# Shaping a minibinder against a DUF5615 protein

The target was a DUF5615 domain-containing protein from Acidobacteriota: MKFLADEDLRRAIFDGVRRKLPNLDFIRVQDVGFRSFRDEIILQHAATAGRIVLSQDVSTMKVHAERRILTGKPMPGIVLIPDHLPVGRAIDDIVLIATVSREDEWVGRIQFLPL

The starting design was a 93-residue minibinder: NRRAGELPLRERFALMRDAREYFRERGEDVSYYEVFAYLTRERIREIARWARRKRGRGPEDVAEQRRKLARLLPFLDRRPPEAYARALRRRRQ

The site centered on a helical stretch of the target that displayed the nonpolar Leu96, Ile97 and Val100. Asp92 lay toward one end, Ser101, Arg102, Glu105 and Trp106 lay beyond the other, and Lys20 and Leu21 flanked it. The binder approached with its first and third helices and neighboring loops.

All structures and binding outcomes described here were computed, and none was measured. Each design was made from, and compared with, the best one so far, called the template.

## The target's Ser101 and the helix before it

The first design carried L9A, and the predicted effect was negative. Leu9, in the binder's first helix, had rested against the target's Ser101, Glu105, Trp106 and Arg109. With alanine there, no reliable binding arrangement emerged, suggesting that a methyl group was too small to fill this spot.

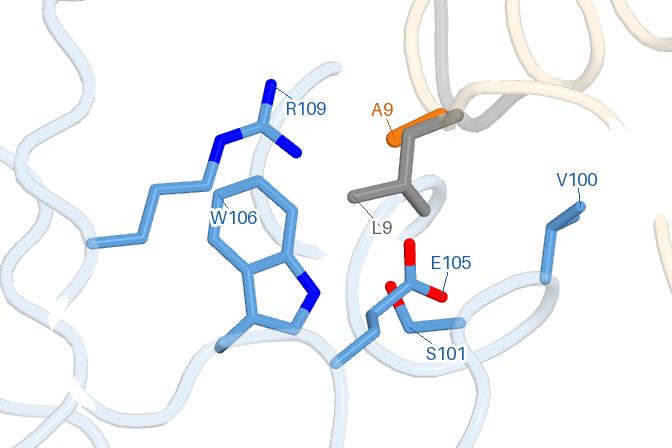
L9A near the target's Ser101, Glu105, Trp106 and Arg109, with the old side chain gray, the new one orange and target residues blue. Throughout, dashed lines are the polar contacts of just the one model drawn; the discussion ignores those that don't recur across predictions.

R78L left predicted binding about the same. Arg78, in the binder's third helix, had donated a hydrogen bond to the backbone of the target's Ser101, whereas leucine only grazed that residue. The bond seemed dispensable, but nothing was gained, so the template kept its arginine.

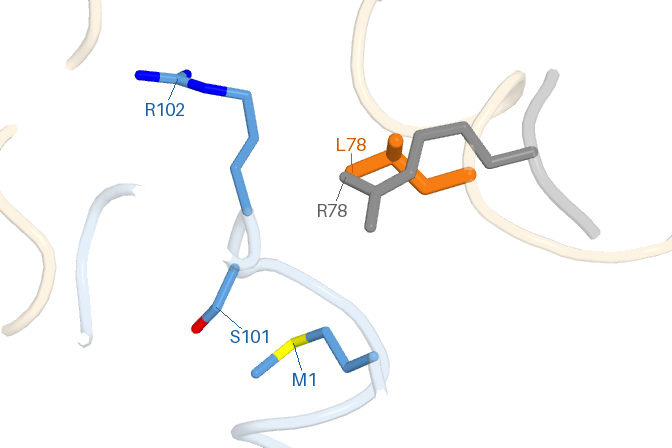
R78L beside the target's Met1, Ser101 and Arg102.

With R3A, F13L and Y32D together, predicted binding was weaker. The binder's Arg3 had lain against the target's Arg102, Phe13 against Leu96, Ile97, Val100 and Leu115, and Tyr32 against Asp92 and Leu96. Losing two aromatic rings may have stripped away too much packing, but the complex could not be modelled with confidence and no single replacement could be blamed.

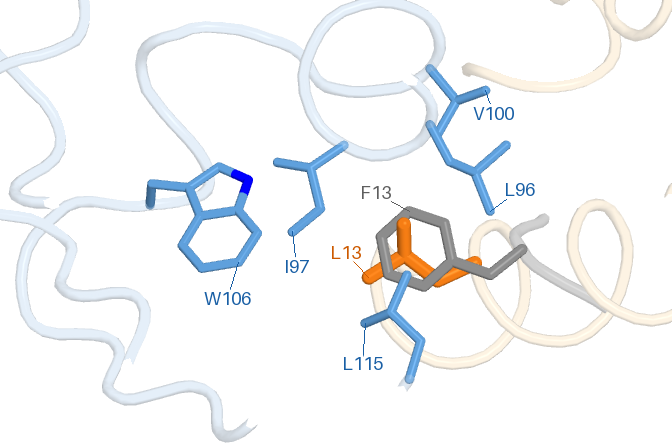
F13L among the target's Leu96, Ile97, Val100, Trp106 and Leu115.

## The flank around Lys20 and Leu21

Y33H had a positive predicted effect. In a binder loop, Tyr33 had leaned on the target's Leu21. Histidine kept that contact, added packing against Lys20 and Val95, and hydrogen-bonded to the Lys20 backbone, while the binder's Ser31 also gained a hydrogen bond to Lys20. The smaller polar ring probably fitted more closely into this partly polar flank. This design became the template.

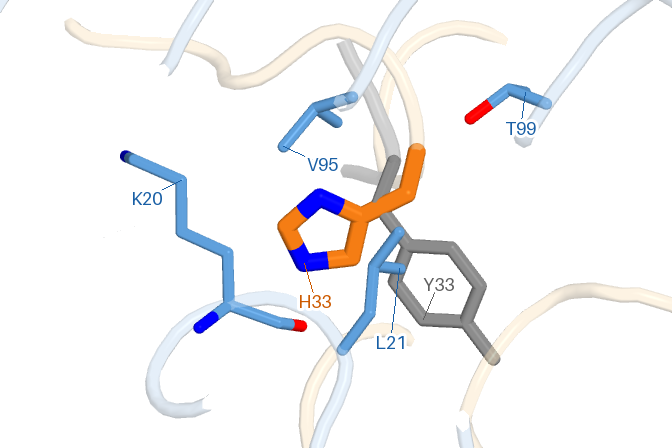
Y33H with the target's Lys20, Leu21, Val95 and Thr99.

Combining Y32P, H33L and R45E made predicted binding much weaker. The binder's Pro32 still met the target's Leu96 but no longer Asp92. Leu33 lay against Asp92 and Val95, away from Lys20 and Leu21, and the hydrogen bonds to Lys20 disappeared. Position 45, in the second helix, made no lasting target contact either way. The altered loop was a plausible cause, though it was not tested separately.

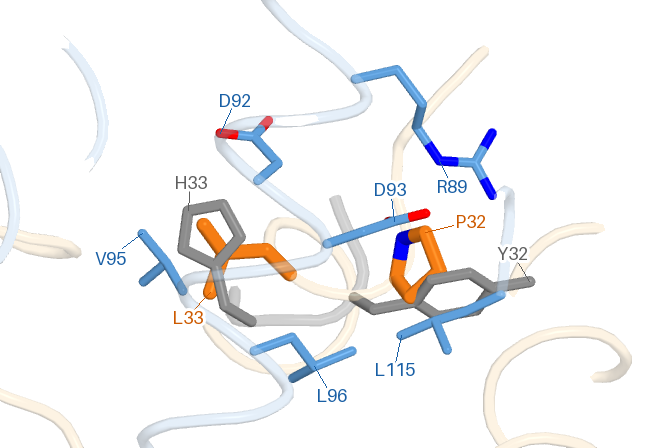
H33L and Y32P near the target's Asp92, Val95 and Leu96, with the old binder overlaid on the new pose.

P80H produced no appreciable change in predicted binding. Pro80, in the loop after the binder's third helix, had only brushed the target's Lys20 and Leu21. Histidine settled against Leu21 and Thr99 and hydrogen-bonded to the Ala98 backbone, while the binder's Arg79 took over from Arg78 in bonding to Ser101. The added contacts brought no evident advantage, and the template stayed as it was.

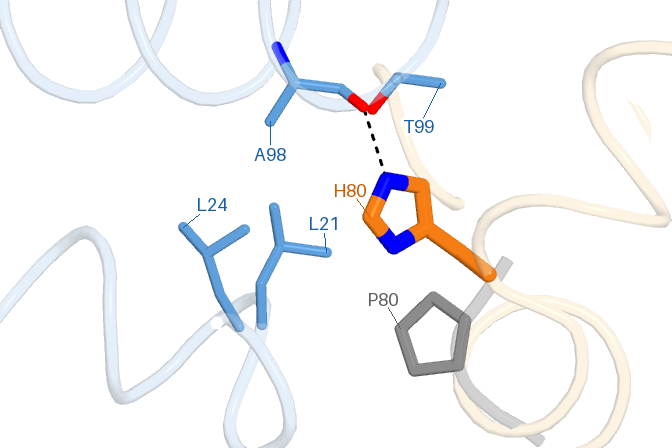
P80H near the target's Leu21, Ala98 and Thr99, with the old binder overlaid on the new pose.

## The nonpolar center and its polar rim

On its own, F13L had a strongly negative predicted effect. From the binder's first helix, leucine still reached the target's Leu96, Val100 and Leu115, but it missed Ile97, which the phenyl ring had touched. The binder's Ser31 also lost its bond to Lys20. In this template, the larger ring appeared to fill the nonpolar patch better.

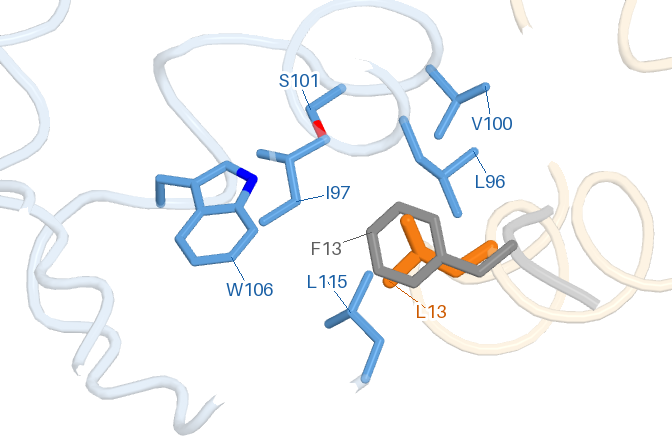
F13L facing the target's Leu96, Ile97, Val100 and Leu115.

L9D, R12N and R78T together left predicted binding far weaker. The binder's Arg12 had formed a salt bridge with the target's Glu105 and a hydrogen bond to the Val100 backbone, a reach that asparagine was unlikely to match. Asp9 put a negative charge where leucine had packed against Trp106, and Thr78 replaced the arginine bonded to Ser101. No trustworthy complex was obtained, so these explanations remained tentative.

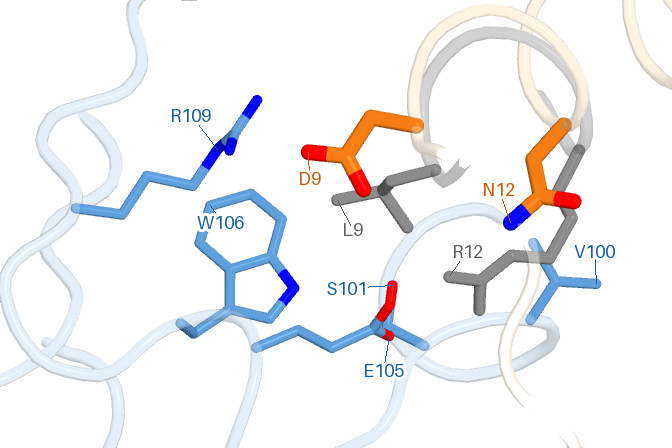
R12N and L9D near the target's Val100, Glu105 and Trp106, with the variant placed in the earlier design's pose.

For N1W, F13T and P81S, the predicted effect was large and negative. The binder's Asn1 had hydrogen-bonded to the target's Arg102 and Asp104, while tryptophan found no stable partner. The small, polar Thr13 retained Leu96 and Leu115 but lost Ile97 and Val100, and position 81 stayed out of contact. A new salt bridge from the binder's Arg17 to the target's Asp93 evidently did not make up for the losses.

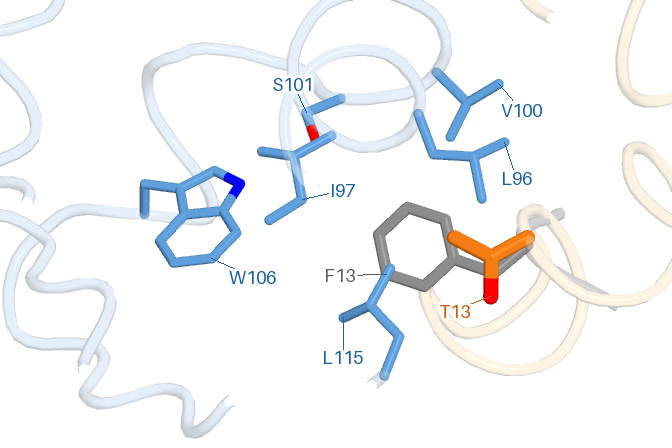
F13T with the target's Leu96, Ile97, Val100 and Leu115.

The design with R3A, Y32D and P80V had much weaker predicted binding. The binder shifted on the target: Ala3 no longer reached Arg102, and Asp32 left Asp92 and Leu96, although Val80 picked up Thr99. An aspartate would offer Leu96 little nonpolar surface and could repel Asp92, which may have contributed to the movement.

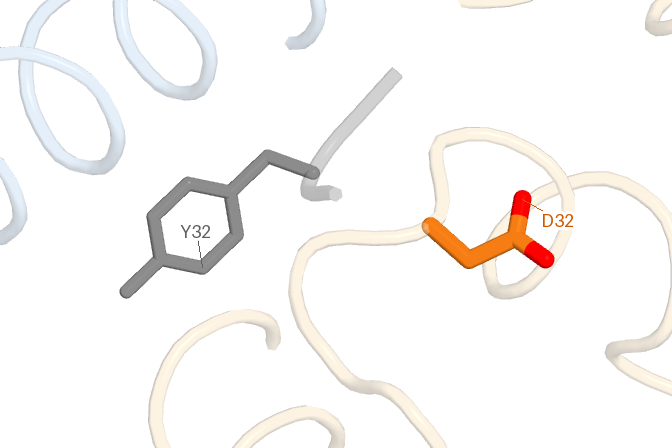
Y32D with the old binder overlaid on the new pose and no target residue near enough to be drawn.

When N1Q, M16F and P80V were introduced, predicted binding weakened sharply. In the binder's first helix, Phe16 contacted the target's Leu96 and Val100 just as methionine had. Gln1 and Val80 made no persistent contacts, and hydrogen bonds to the target's Lys20, Ser101, Arg102 and Asp104 were lost. The rigid ring may have held the surfaces apart more than flexible methionine did, but its role was not isolated.

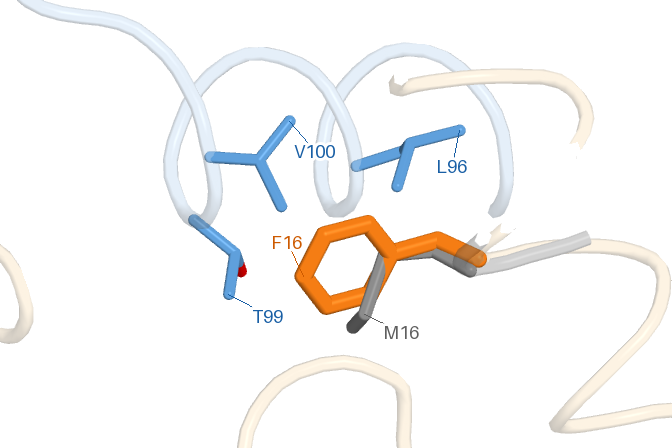
M16F against the target's Leu96, Thr99 and Val100.

N1L, F13R and F75Q also had a strongly negative predicted effect. Leu1 lacked asparagine's polar side chain, Arg13 brought a charge to the nonpolar patch, and Gln75, in the binder's third helix, replaced a ring that had covered the target's Val100 and Ser101. No dependable pose was found, perhaps because polar groups would be costly to bury around Val100.

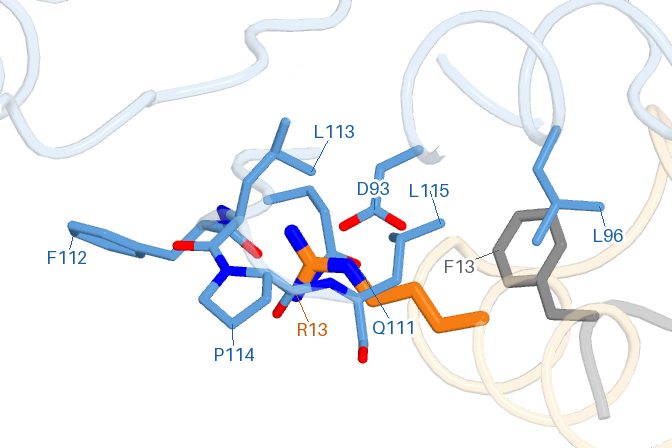
F13R near the target's Asp93, Leu96 and Leu115, with the variant placed in the earlier design's pose.

## Thr99 and the neighboring helix face

With Y22F, P80H and Y84R, predicted binding was stronger. The binder's His80, replacing a proline that had hardly met the target, packed against the target's Thr99 and hydrogen-bonded to its backbone. The binder's Leu76 gained contact with Val100, and Arg79 replaced Arg78 as the partner of Ser101, although the Ser31 bond to Lys20 was lost.

Positions 22 and 84, in the first and fourth helices, had no sustained target contact before or after. Since P80H alone had been neutral, one or both probably helped indirectly, perhaps by adjusting the binder's own packing. All three replacements entered the template.

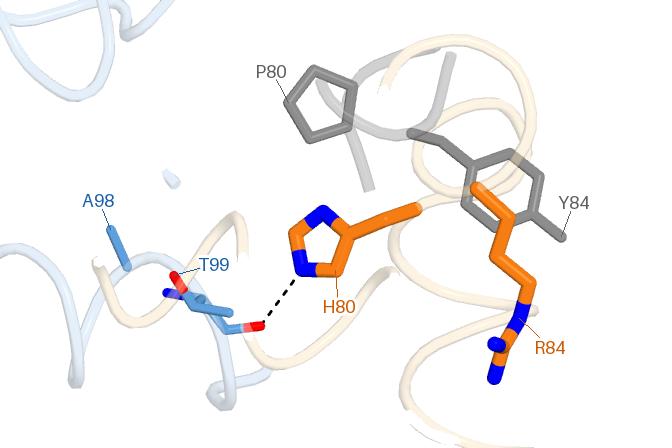
P80H and Y84R with the target's Ala98 and Thr99, the old binder overlaid on the new pose.

E6K, F13R and Y32K gave far weaker predicted binding. The binder's Glu6 had formed a salt bridge with the target's Arg102, which lysine would be expected to repel. The other replacements exchanged rings that packed on the target's Leu96 for charged side chains. Any of these could have hurt, and the model was too uncertain to show new contacts.

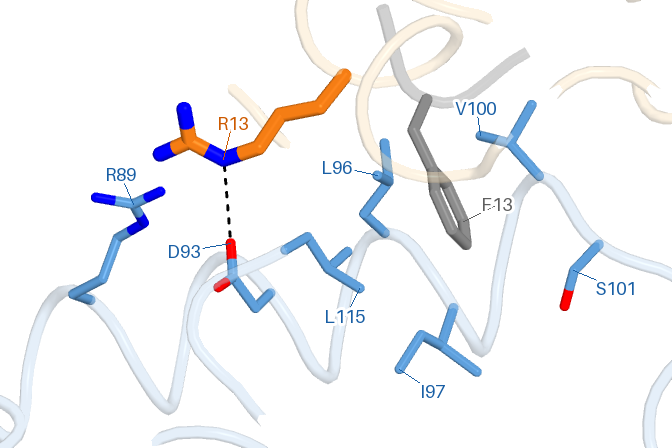
F13R amid the target's Leu96, Ile97, Val100 and Leu115.

The predicted effect of F13L, F36W and R45A was positive. The binder's Phe36, in a loop, had scarcely reached the target's Thr99, but the larger tryptophan packed against it, and the binder's Leu76 now did too. Leu13 kept Leu96 and Val100 while giving up Ile97 and Leu115, and position 45 remained clear of the target.

F13L alone had been very unfavorable in an earlier template, so its effect seemed to depend on the surroundings. Better packing around Thr99 may have compensated, though no design separated the three replacements. They were carried forward together.

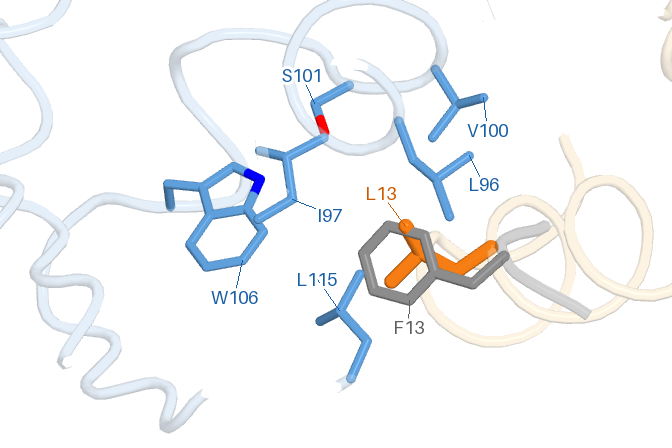
F13L alongside the target's Leu96, Ile97, Val100 and Leu115.

## From Trp106 across to Asp92

L9V made predicted binding much weaker. Valine still touched the target's Glu105 and Trp106 but lost Ser101. The binder's Leu13 gained contact with Trp106 and Leu115, while His33 lost Lys20 and Leu21, and Trp36 lost Thr99. As with alanine, a side chain shorter than leucine seemed unable to seat the binder properly, and the consequences reached across the interface.

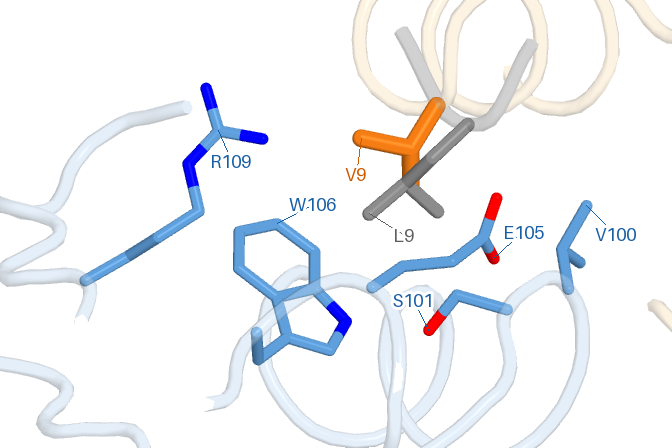
L9V near the target's Ser101, Glu105 and Trp106.

For L13F, M16G and Y32W, the predicted effect was strongly negative. The binder's restored Phe13 regained the target's Ile97 and Leu115, and Trp32 traded Asp92 for Val95 and Thr99 while keeping Leu96. Gly16, however, lost Val100 and only skimmed Leu96, and the binder's Arg20 lost its salt bridge to Asp92. Glycine could have both left a gap and loosened the first helix, although it was not tested alone.

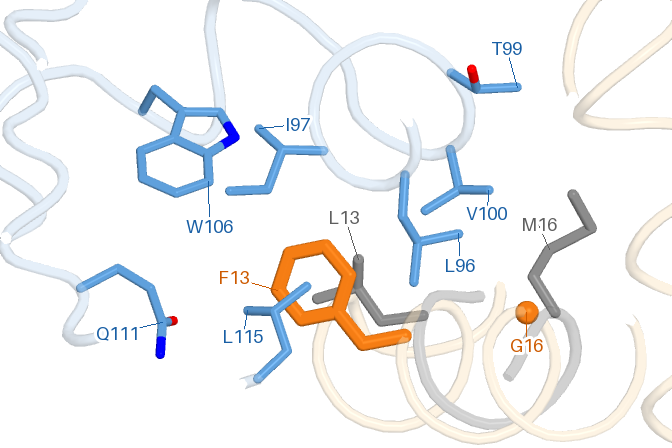
L13F and M16G facing the target's Leu96, Ile97, Val100 and Leu115.

Y32P, H33L and H80N led to a steep drop in predicted binding. The binder's Leu33 preserved histidine's packing against the target's Lys20, Leu21 and Val95, but Pro32 exchanged Leu96 for Val95, and Asn80 lost both the packing and the hydrogen bond at Thr99. The binder's Leu13 and Arg17 also came away from Leu96. Poorer coverage of Leu96 and Thr99 was a likely contributor.

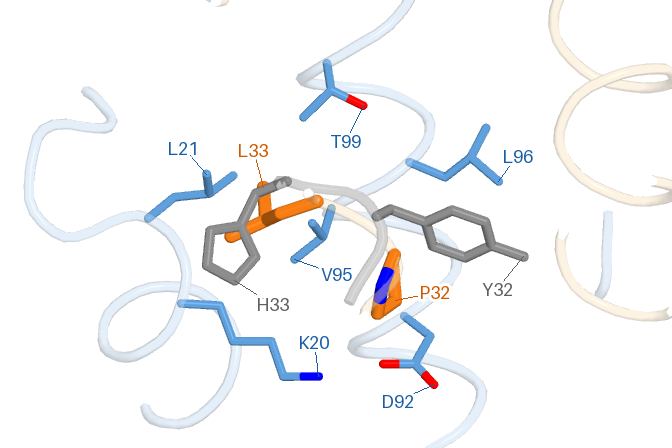
H33L and Y32P near the target's Lys20, Leu21, Asp92, Val95 and Leu96.

With R12L, Y32K and F75D, predicted binding was far weaker. Leucine's side chain could not reproduce the binder's Arg12 bonds to the target's Glu105 and Val100. Lys32 and Asp75 put charges where aromatic rings had covered the target's Leu96 and Val100. No credible pose emerged, possibly because polar and nonpolar groups were now both mismatched.

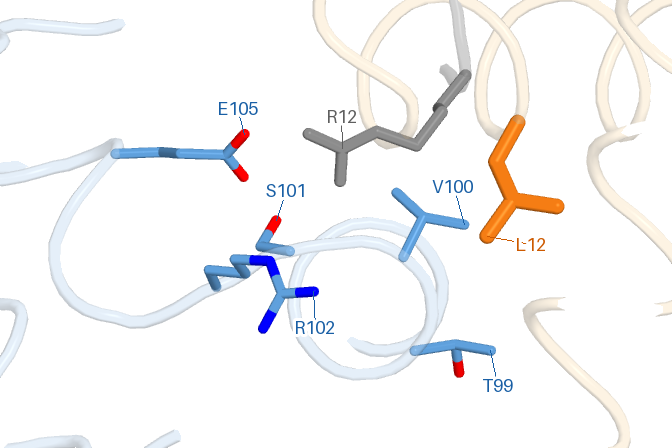
R12L near the target's Val100, Arg102 and Glu105, with the variant placed in the earlier design's pose.

## The whole interface

The best design overall carried F13L, Y22F, Y33H, F36W, R45A, P80H and Y84R. Its predicted binding was far stronger than that of the starting design, and its interface was modelled with confidence.

Its sequence was: NRRAGELPLRERLALMRDAREFFRERGEDVSYHEVWAYLTRERIAEIARWARRKRGRGPEDVAEQRRKLARLLPFLDRRHPEARARALRRRRQ

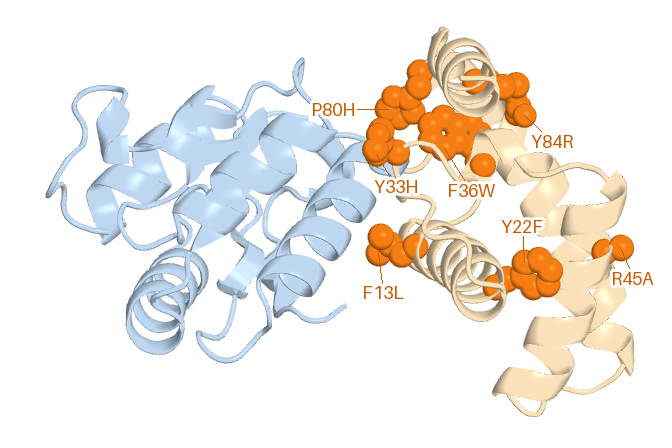
The whole final complex, with the target pale blue, the binder pale orange and side chains that differ from the start shown as orange spheres.

The predictions favored broad nonpolar coverage of the target's Leu96 and Val100, supplied by the binder's Leu13, Met16, Tyr32, Phe75 and Leu76. Position 13 suited a sizable hydrophobic residue, with the choice between phenylalanine and leucine depending on context. Position 9 called for leucine against the target's Ser101, Glu105 and Trp106.

On the flank, the clearest single predicted gain came from histidine at binder position 33, beside the target's Lys20, Leu21 and Val95. The rings of Trp36 and His80 covered the target's Thr99, though each was favored only as part of a combination. Complementary charges ringed the site, pairing the binder's Glu6, Arg12 and Arg20 with the target's Arg102, Glu105 and Asp92, respectively.

The predictions argued against shortening the binder's Leu9. On the less direct evidence of combined replacements, they also disfavored charges at positions 13, 32 and 75, glycine or phenylalanine at 16, proline at 32, and the removal of Arg12 or Glu6. Above all, they favored keeping the nonpolar center covered, since new contacts elsewhere did not rescue the designs that disturbed it.